# Design review: a minibinder for FlhE

The target is flagellar protein FlhE from Halomonadaceae.

Target sequence: MLSWPFKSLGWAVLLIAQLGNAHAATGSWSTQVPGLMVAMSDRASASQEVAPPAAANVQAAQIERVQWQFQHSPGALLSAWLCHPEQCVALPGMRGSTRALAGRTADAPLHFRFALRPGQRPVRVQGLQMIVNYQ

Starting binder sequence: DEEAAFRLMNRLFNRAYEAYERGGPEAGRERMEYLLENISDDSEDVDFDEEIEEIFERGFESMFEFFREEA

The predicted pose of the binder on its target:
């Protein structure tokens, strides 16, 4: 039975494992995003796109979680999304955390989108921030 | 492309808001009228088909109303 001598394959697996994690990094990055006026109800207004800084080492990493925050007048009613190139996810409030982008590539740019609820006046959205956890 | 048109709209609305912050509702209105009248200077490769123009007009009308109500 030659299957027993195959125990020496253990170190070969370790070599493959070394190659598999050479550039992936667990961590987080954060940024502030410039504010914007949201003046349309039937079309979303997009914030500036933000990309991971070069120091974040996000190559081959995946998003785990995004924490977000933005501010507007207390009486304003608007819809908000966080967008990755592959998908947008709805944001239920002015701050929170979402795993809805989990598994998406971490090296892609993100941005916010906002639309007025029907009957709302234009709204200034400021204090846009995000923290992206990746693995 | 359509996304470029909406990015242009957002830039123009932000410029109008900045004028409003500095000089009040009339400054915001005047700046927005200027930006609308000169939109072709900022829209070099933006194609404004009829649907996009209607969305622009509704957005600008909303911003004009905002400035009116703030006056």
């Amino acid at each position: 039975m030659l299957s027993w001598p195959f125990k020496s394959l253990g170190w070969a697996v370790l070599l493959i494992a070394q190659l598999g994690n050479a550039h992936a990094a667990t961590g987080s990055w954060s940024t502030q995003v410039p504010g914007l006026m949201v003046a349309m109800s039937d079309r979303a207004s997009a914030s500036q796109e933000v990309a991971p800084p070069a120091a974040a080492n996000v190559q081959a990493a995946q998003i785990e979680r995004v924490q977000w925050q933005f501010q507007h007048s207390p009486g304003a009613l608007l819809s908000a999304w966080l967008c990755h190139p592959e998908q947008c996810v709805a944001l239920p409030g002015m701050r929170g955390s979402t795993r809805a982008l989990a598994g998406r590539t971490a090296d892609a740019p993100l941005h916010f989108r906002f639309a007025l609820r029907p009957g709302q006046r234009p709204v200034r959205v400021q204090g846009l921030q995000m923290i992206v956890n990746y693995q | 492309d359509e996304e470029a048109a909406f990015r242009l709209m957002n830039r123009l609305f932000n410029r109008a808001y900045e004028a409003y912050e500095r000089g009040g509702p009339e400054a915001g209105r005047e700046r927005m009228e200027y930006l609308l009248e000169n939109i072709s200077d900022d829209s070099e490769d933006v194609d404004f088909d009829e649907e996009i123009e209607e969305i622009f007009e509704r957005g600008f009308e909303s911003m004009f109303e905002f400035f009116r109500e703030e006056a």

All structures and binding effects described here are computational predictions, with no experimental measurements behind them.

## 1. Y17H

If we introduce Y17H, what we see is looser predicted binding. Y17, on binder helix 1, rests against target M37 and R124, whereas the histidine mutant cannot be placed reliably on FlhE. A smaller, more polar ring probably covers those long side chains less well. Y17 stays.

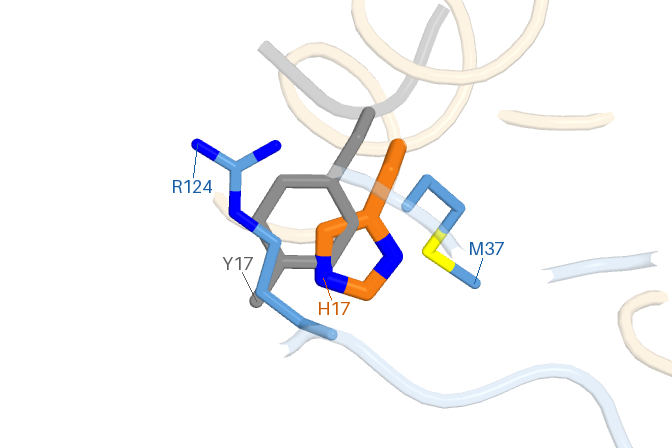
Y17H beside target M37 and R124, with the old side chain gray, the new one orange and target residues blue. Throughout, dashed lines are the polar contacts of just the one model drawn; the text goes by what most predictions agree on, which may be fewer bonds.

## 2. F66R

Introduce F66R and what you get is a decline in predicted binding. F66, on binder helix 3, lies against target P122, and with arginine the bound arrangement becomes uncertain. Proline rings pair well with aromatic faces, which a flexible, charged side chain may imitate poorly. The substitution is dropped.

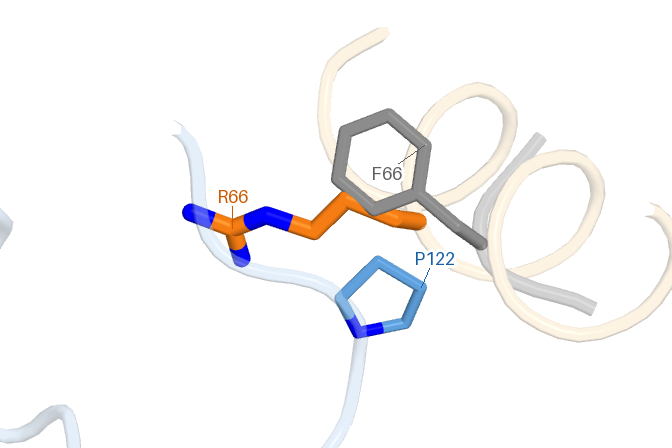
F66R beside target P122.

## 3. M63K

The predicted affinity of the M63K mutant, set against the working design, comes out behind. M63, on binder helix 3, nestles among target M37, A39 and P122. The mutant yields no dependable complex, plausibly because lysine brings a charge into this nonpolar cluster. M63 stays.

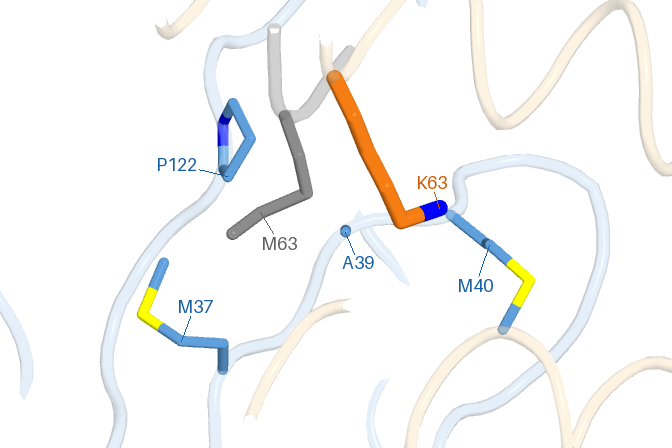
M63K with target M37, A39, M40 and P122.

## 4. I55E

With I55E, we see looser modelled binding. I55, on binder helix 3, leans on target R43. Glutamate could in principle pair with that arginine, but no reliable placement emerges. Lost nonpolar contact or repulsion from neighbouring target D42 could be responsible. I55 stays.

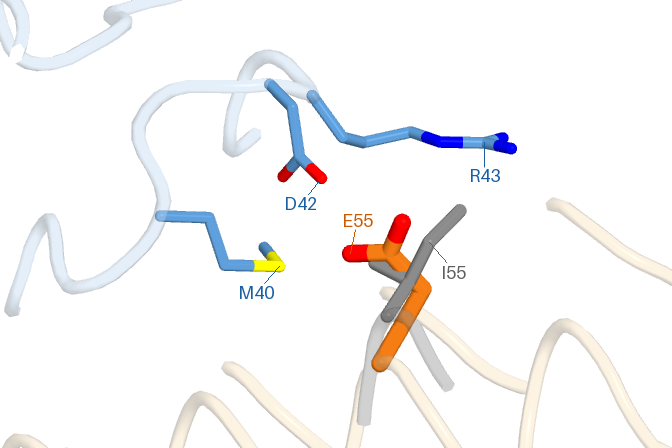
I55E with target M40, D42 and R43.

## 5. Y17F and F66L

Introduce Y17F with F66L and predicted binding declines. The binder loses the hydroxyl from its ring against target M37 and R124, along with the aromatic ring against target P122. Its position on FlhE becomes uncertain, and either loss could be the cause. Neither substitution is kept.

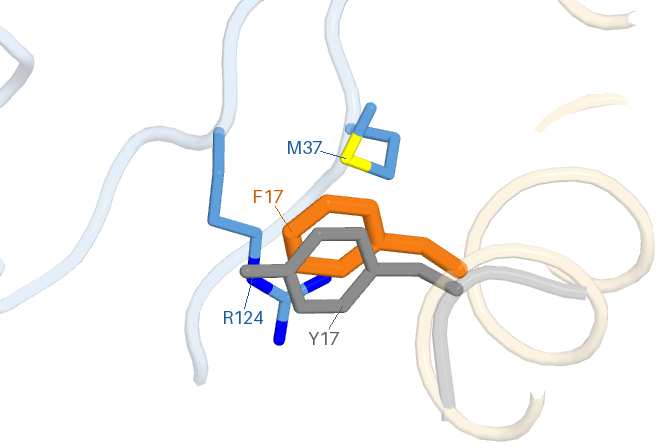
Y17F with target M37 and R124, the mutant overlaid on the earlier design's pose.

## 6. F66W

The computed affinity of the F66W mutant comes out ahead, making it the working design. Tryptophan keeps phenylalanine's contact with target P122, reaches target M37 and adds a hydrogen bond to the P122 backbone. Its broader ring and NH donor likely explain the gain, which comes even though binder N10 loses its hydrogen bond and packing with target S45.

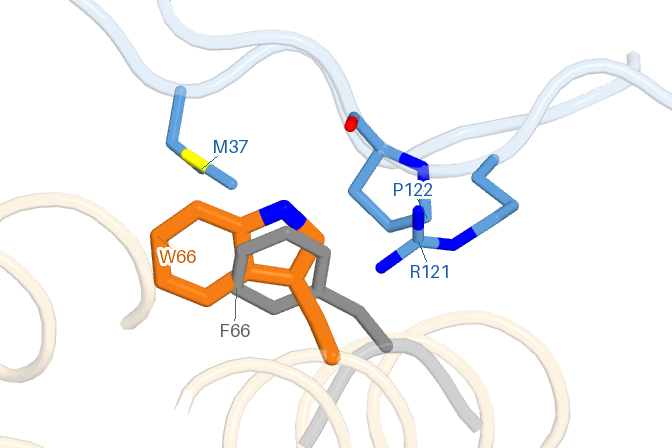
F66W with target M37, R121 and P122.

## 7. E69K

If we introduce E69K, binding is predicted to loosen. E69, near the end of binder helix 3, forms a salt bridge with target R121. Lysine still touches that arginine but puts two positive charges close together, so repulsion presumably replaces attraction. E69 stays.

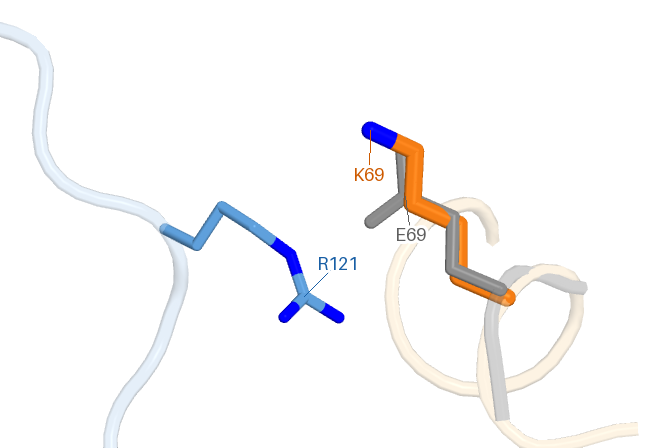
E69K beside target R121.

## 8. N14S and E69S

Combine N14S with E69S and what you get is a steep decline in predicted binding. N14, on binder helix 1, touches target L36 and hydrogen-bonds to target R124 and the M37 backbone, while binder E69 pairs with target R121. The mutant has no trustworthy bound model. Serine may be too short for either role, but the effects cannot be separated. Both substitutions are dropped.

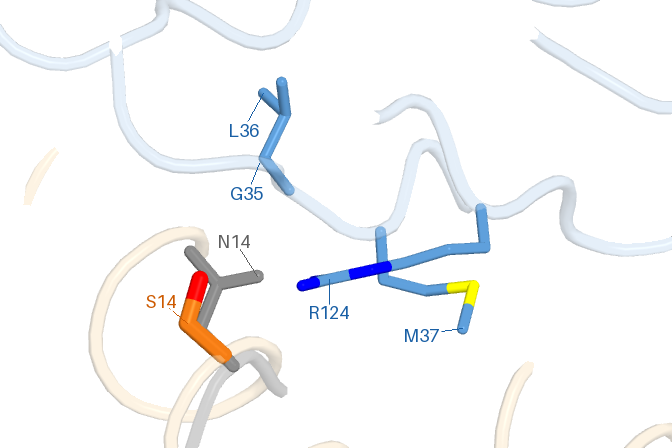
N14S with target G35, L36, M37 and R124.

## 9. R7L and Y17W

The predicted affinity of the mutant carrying R7L and Y17W comes out far behind the working design. Binder R7, on helix 1, has no consistent target partner at this stage, while Y17 covers target M37 and R124. Tryptophan may be too bulky there, but with two changes and no reliable complex, R7L cannot be cleared. Neither is kept.

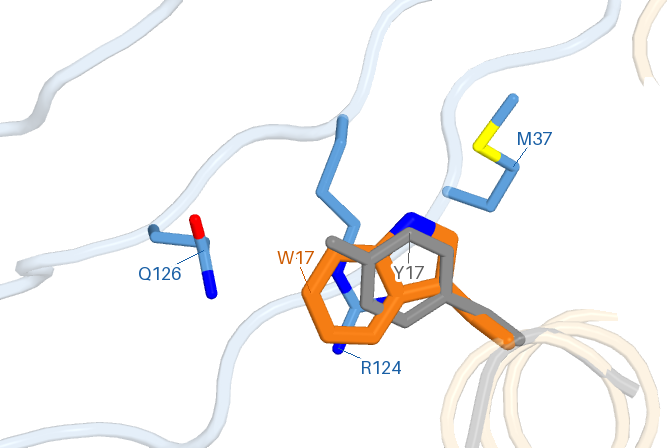
Y17W with target M37, R124 and Q126.

## 10. W66M

If we introduce W66M, what we see is looser computed binding. Methionine still touches target M37 but gives up both the packing and the backbone hydrogen bond at target P122. Binder N10 regains its hydrogen bond to target S45, apparently too little to compensate. W66 stays.

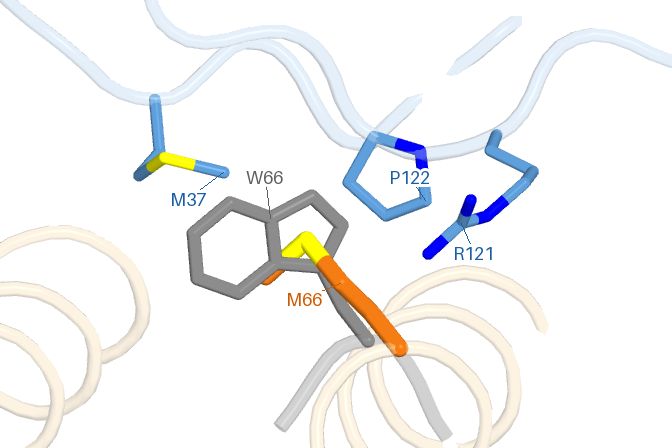
W66M with target M37, R121 and P122.

## 11. E69W

Introduce E69W and predicted binding falls sharply. The binder loses an acidic partner for target R121, and the model no longer settles on a convincing complex. Tryptophan can stack against arginine, but this result, like E69K, suggests that the position benefits from negative charge. E69 stays.

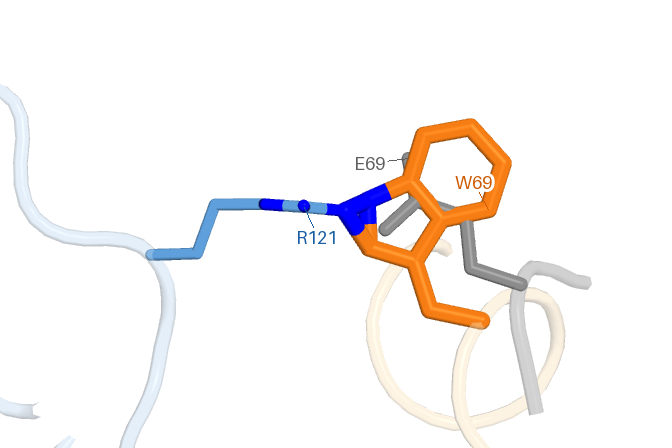
E69W beside target R121.

## 12. M9Y and N14D

Set against the working design, the mutant with M9Y and N14D comes out behind in predicted affinity. On binder helix 1, M9 sits against target M40, which tyrosine only grazes. Aspartate keeps asparagine's contacts with target L36 and the M37 backbone, and turns the hydrogen bond to target R124 into a salt bridge. Lost packing may outweigh that bridge, or the new charge may be costly to strip of water. Neither substitution is kept.

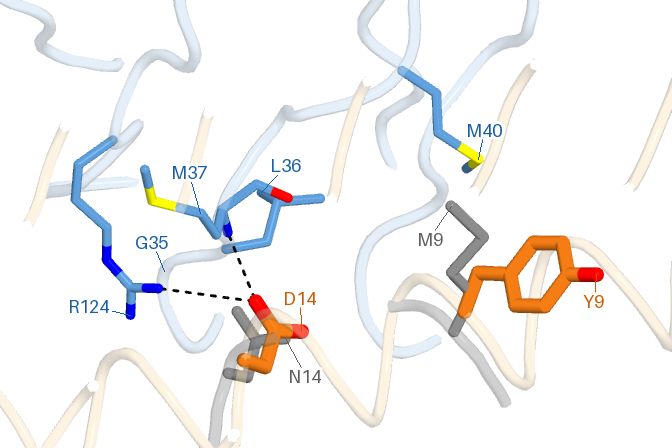
N14D and M9Y with target G35, L36, M37, M40 and R124.

## 13. N10Q

If we introduce N10Q, what we see is tighter predicted binding. N10, on binder helix 1, hydrogen-bonds to the backbone of target A46. Glutamine instead touches target L36 and hydrogen-bonds to target S45 and the M37 backbone, its extra methylene probably supplying the reach. Elsewhere, binder I55 gains contact with target D42, and binder N14 loses its hydrogen bond to target R124. Q10 joins W66 in the working design.

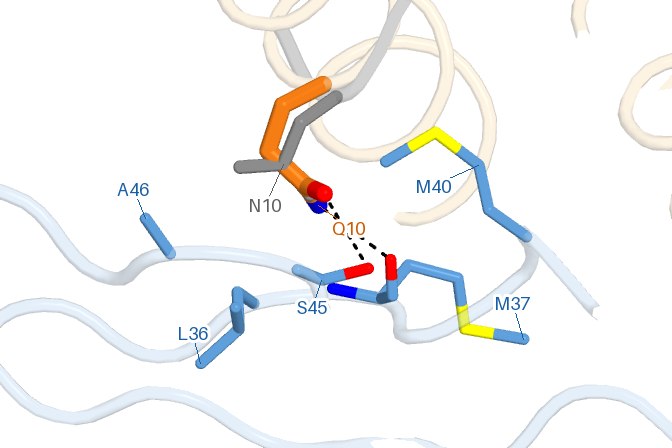
N10Q with target L36, M37, M40, S45 and A46.

## 14. M32L

Introduce M32L and what you get is an improvement in modelled binding. The position lies on binder helix 2, where neither residue consistently touches FlhE, so contacts do not explain the gain. Leucine might steady the binder's own fold. L32 is carried forward.

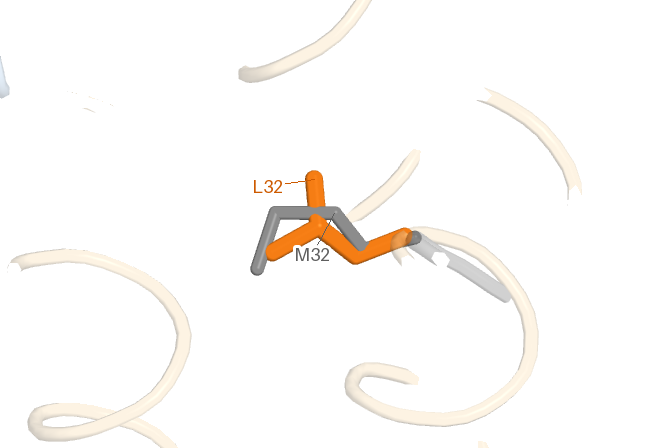
M32L, with no target residue close enough to be drawn.

## 15. S62A and E70R

The predicted affinity of the mutant with S62A and E70R comes out ahead, and both helix 3 substitutions enter the working design. Alanine keeps serine's contact with target P122 and, being nonpolar and helix-favoring, may suit the site better. Binder E70 loses its salt bridge to target R121, and the arginine replacing it finds no lasting target partner. That bridge seems dispensable here, though neither substitution can be credited alone.

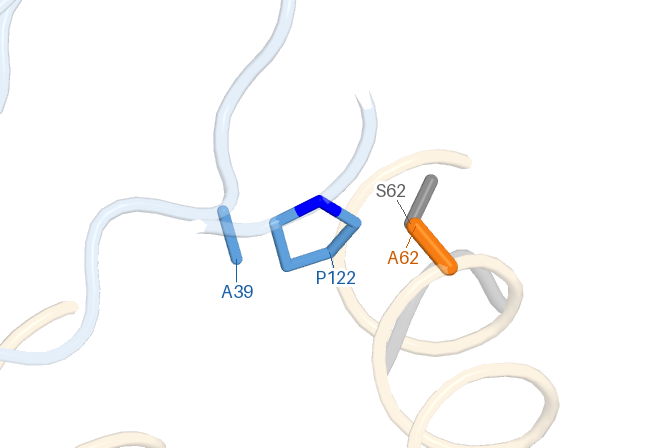
S62A with target A39 and P122.

## 16. N14M

With N14M, we see much looser predicted binding. Binder N14 touches target L36 and hydrogen-bonds to the M37 backbone, while the mutant cannot be positioned with any certainty. Methionine is longer and has no amide, so it probably forfeits that bond and may crowd the site. N14 stays.

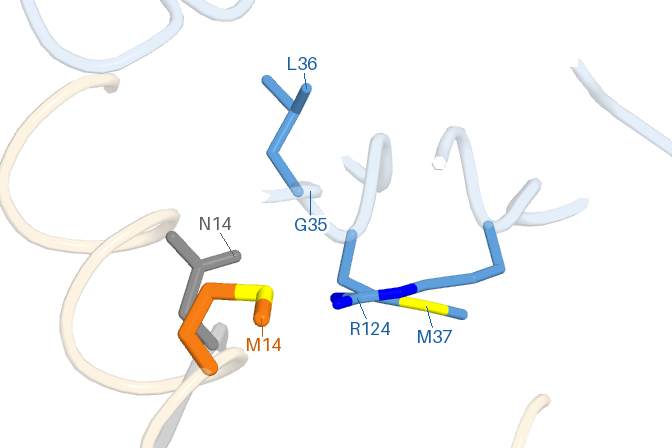
N14M with target G35, L36, M37 and R124, the mutant overlaid on the earlier design's pose.

## The best design

The best design carries N10Q, M32L, S62A, F66W and E70R. It is predicted to bind far better than the start, with a confidently modelled interface.

Final binder sequence: DEEAAFRLMQRLFNRAYEAYERGGPEAGRERLEYLLENISDDSEDVDFDEEIEEIFERGFEAMFEWFRERA

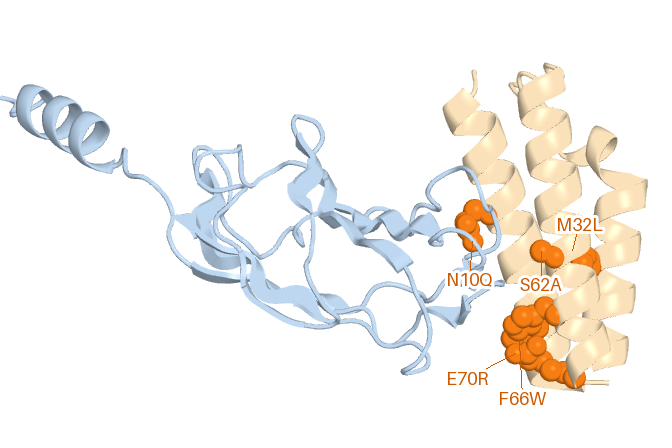
The whole final complex, with the target pale blue, the binder pale orange and side chains that differ from the start as orange spheres.

## What FlhE wants from a binder

The predictions favor nonpolar cover over target M37, A39, M40 and P122, supplied by binder helices 1 and 3. That means tryptophan at binder position 66, combining a broad ring with a backbone hydrogen bond, along with tyrosine at 17 and hydrophobic side chains at 55 and 63. Binder F6, M9, F13 and A62 add packing, though none was tested alone.

They also favor neutral amides facing the target M37 backbone, with glutamine at binder position 10 and asparagine at 14, and an acid at 69 opposite target R121. The final model holds further, untested salt bridges from binder E3, E51 and R58 to target R113, R43 and D42, respectively. Away from the interface, leucine is preferred to methionine at binder position 32.

On the binder, the predictions argue against lysine at 63, glutamate at 55, histidine at 17, giving up the aromatic ring at 66, and replacing either the amide at 14 or the acid at 69.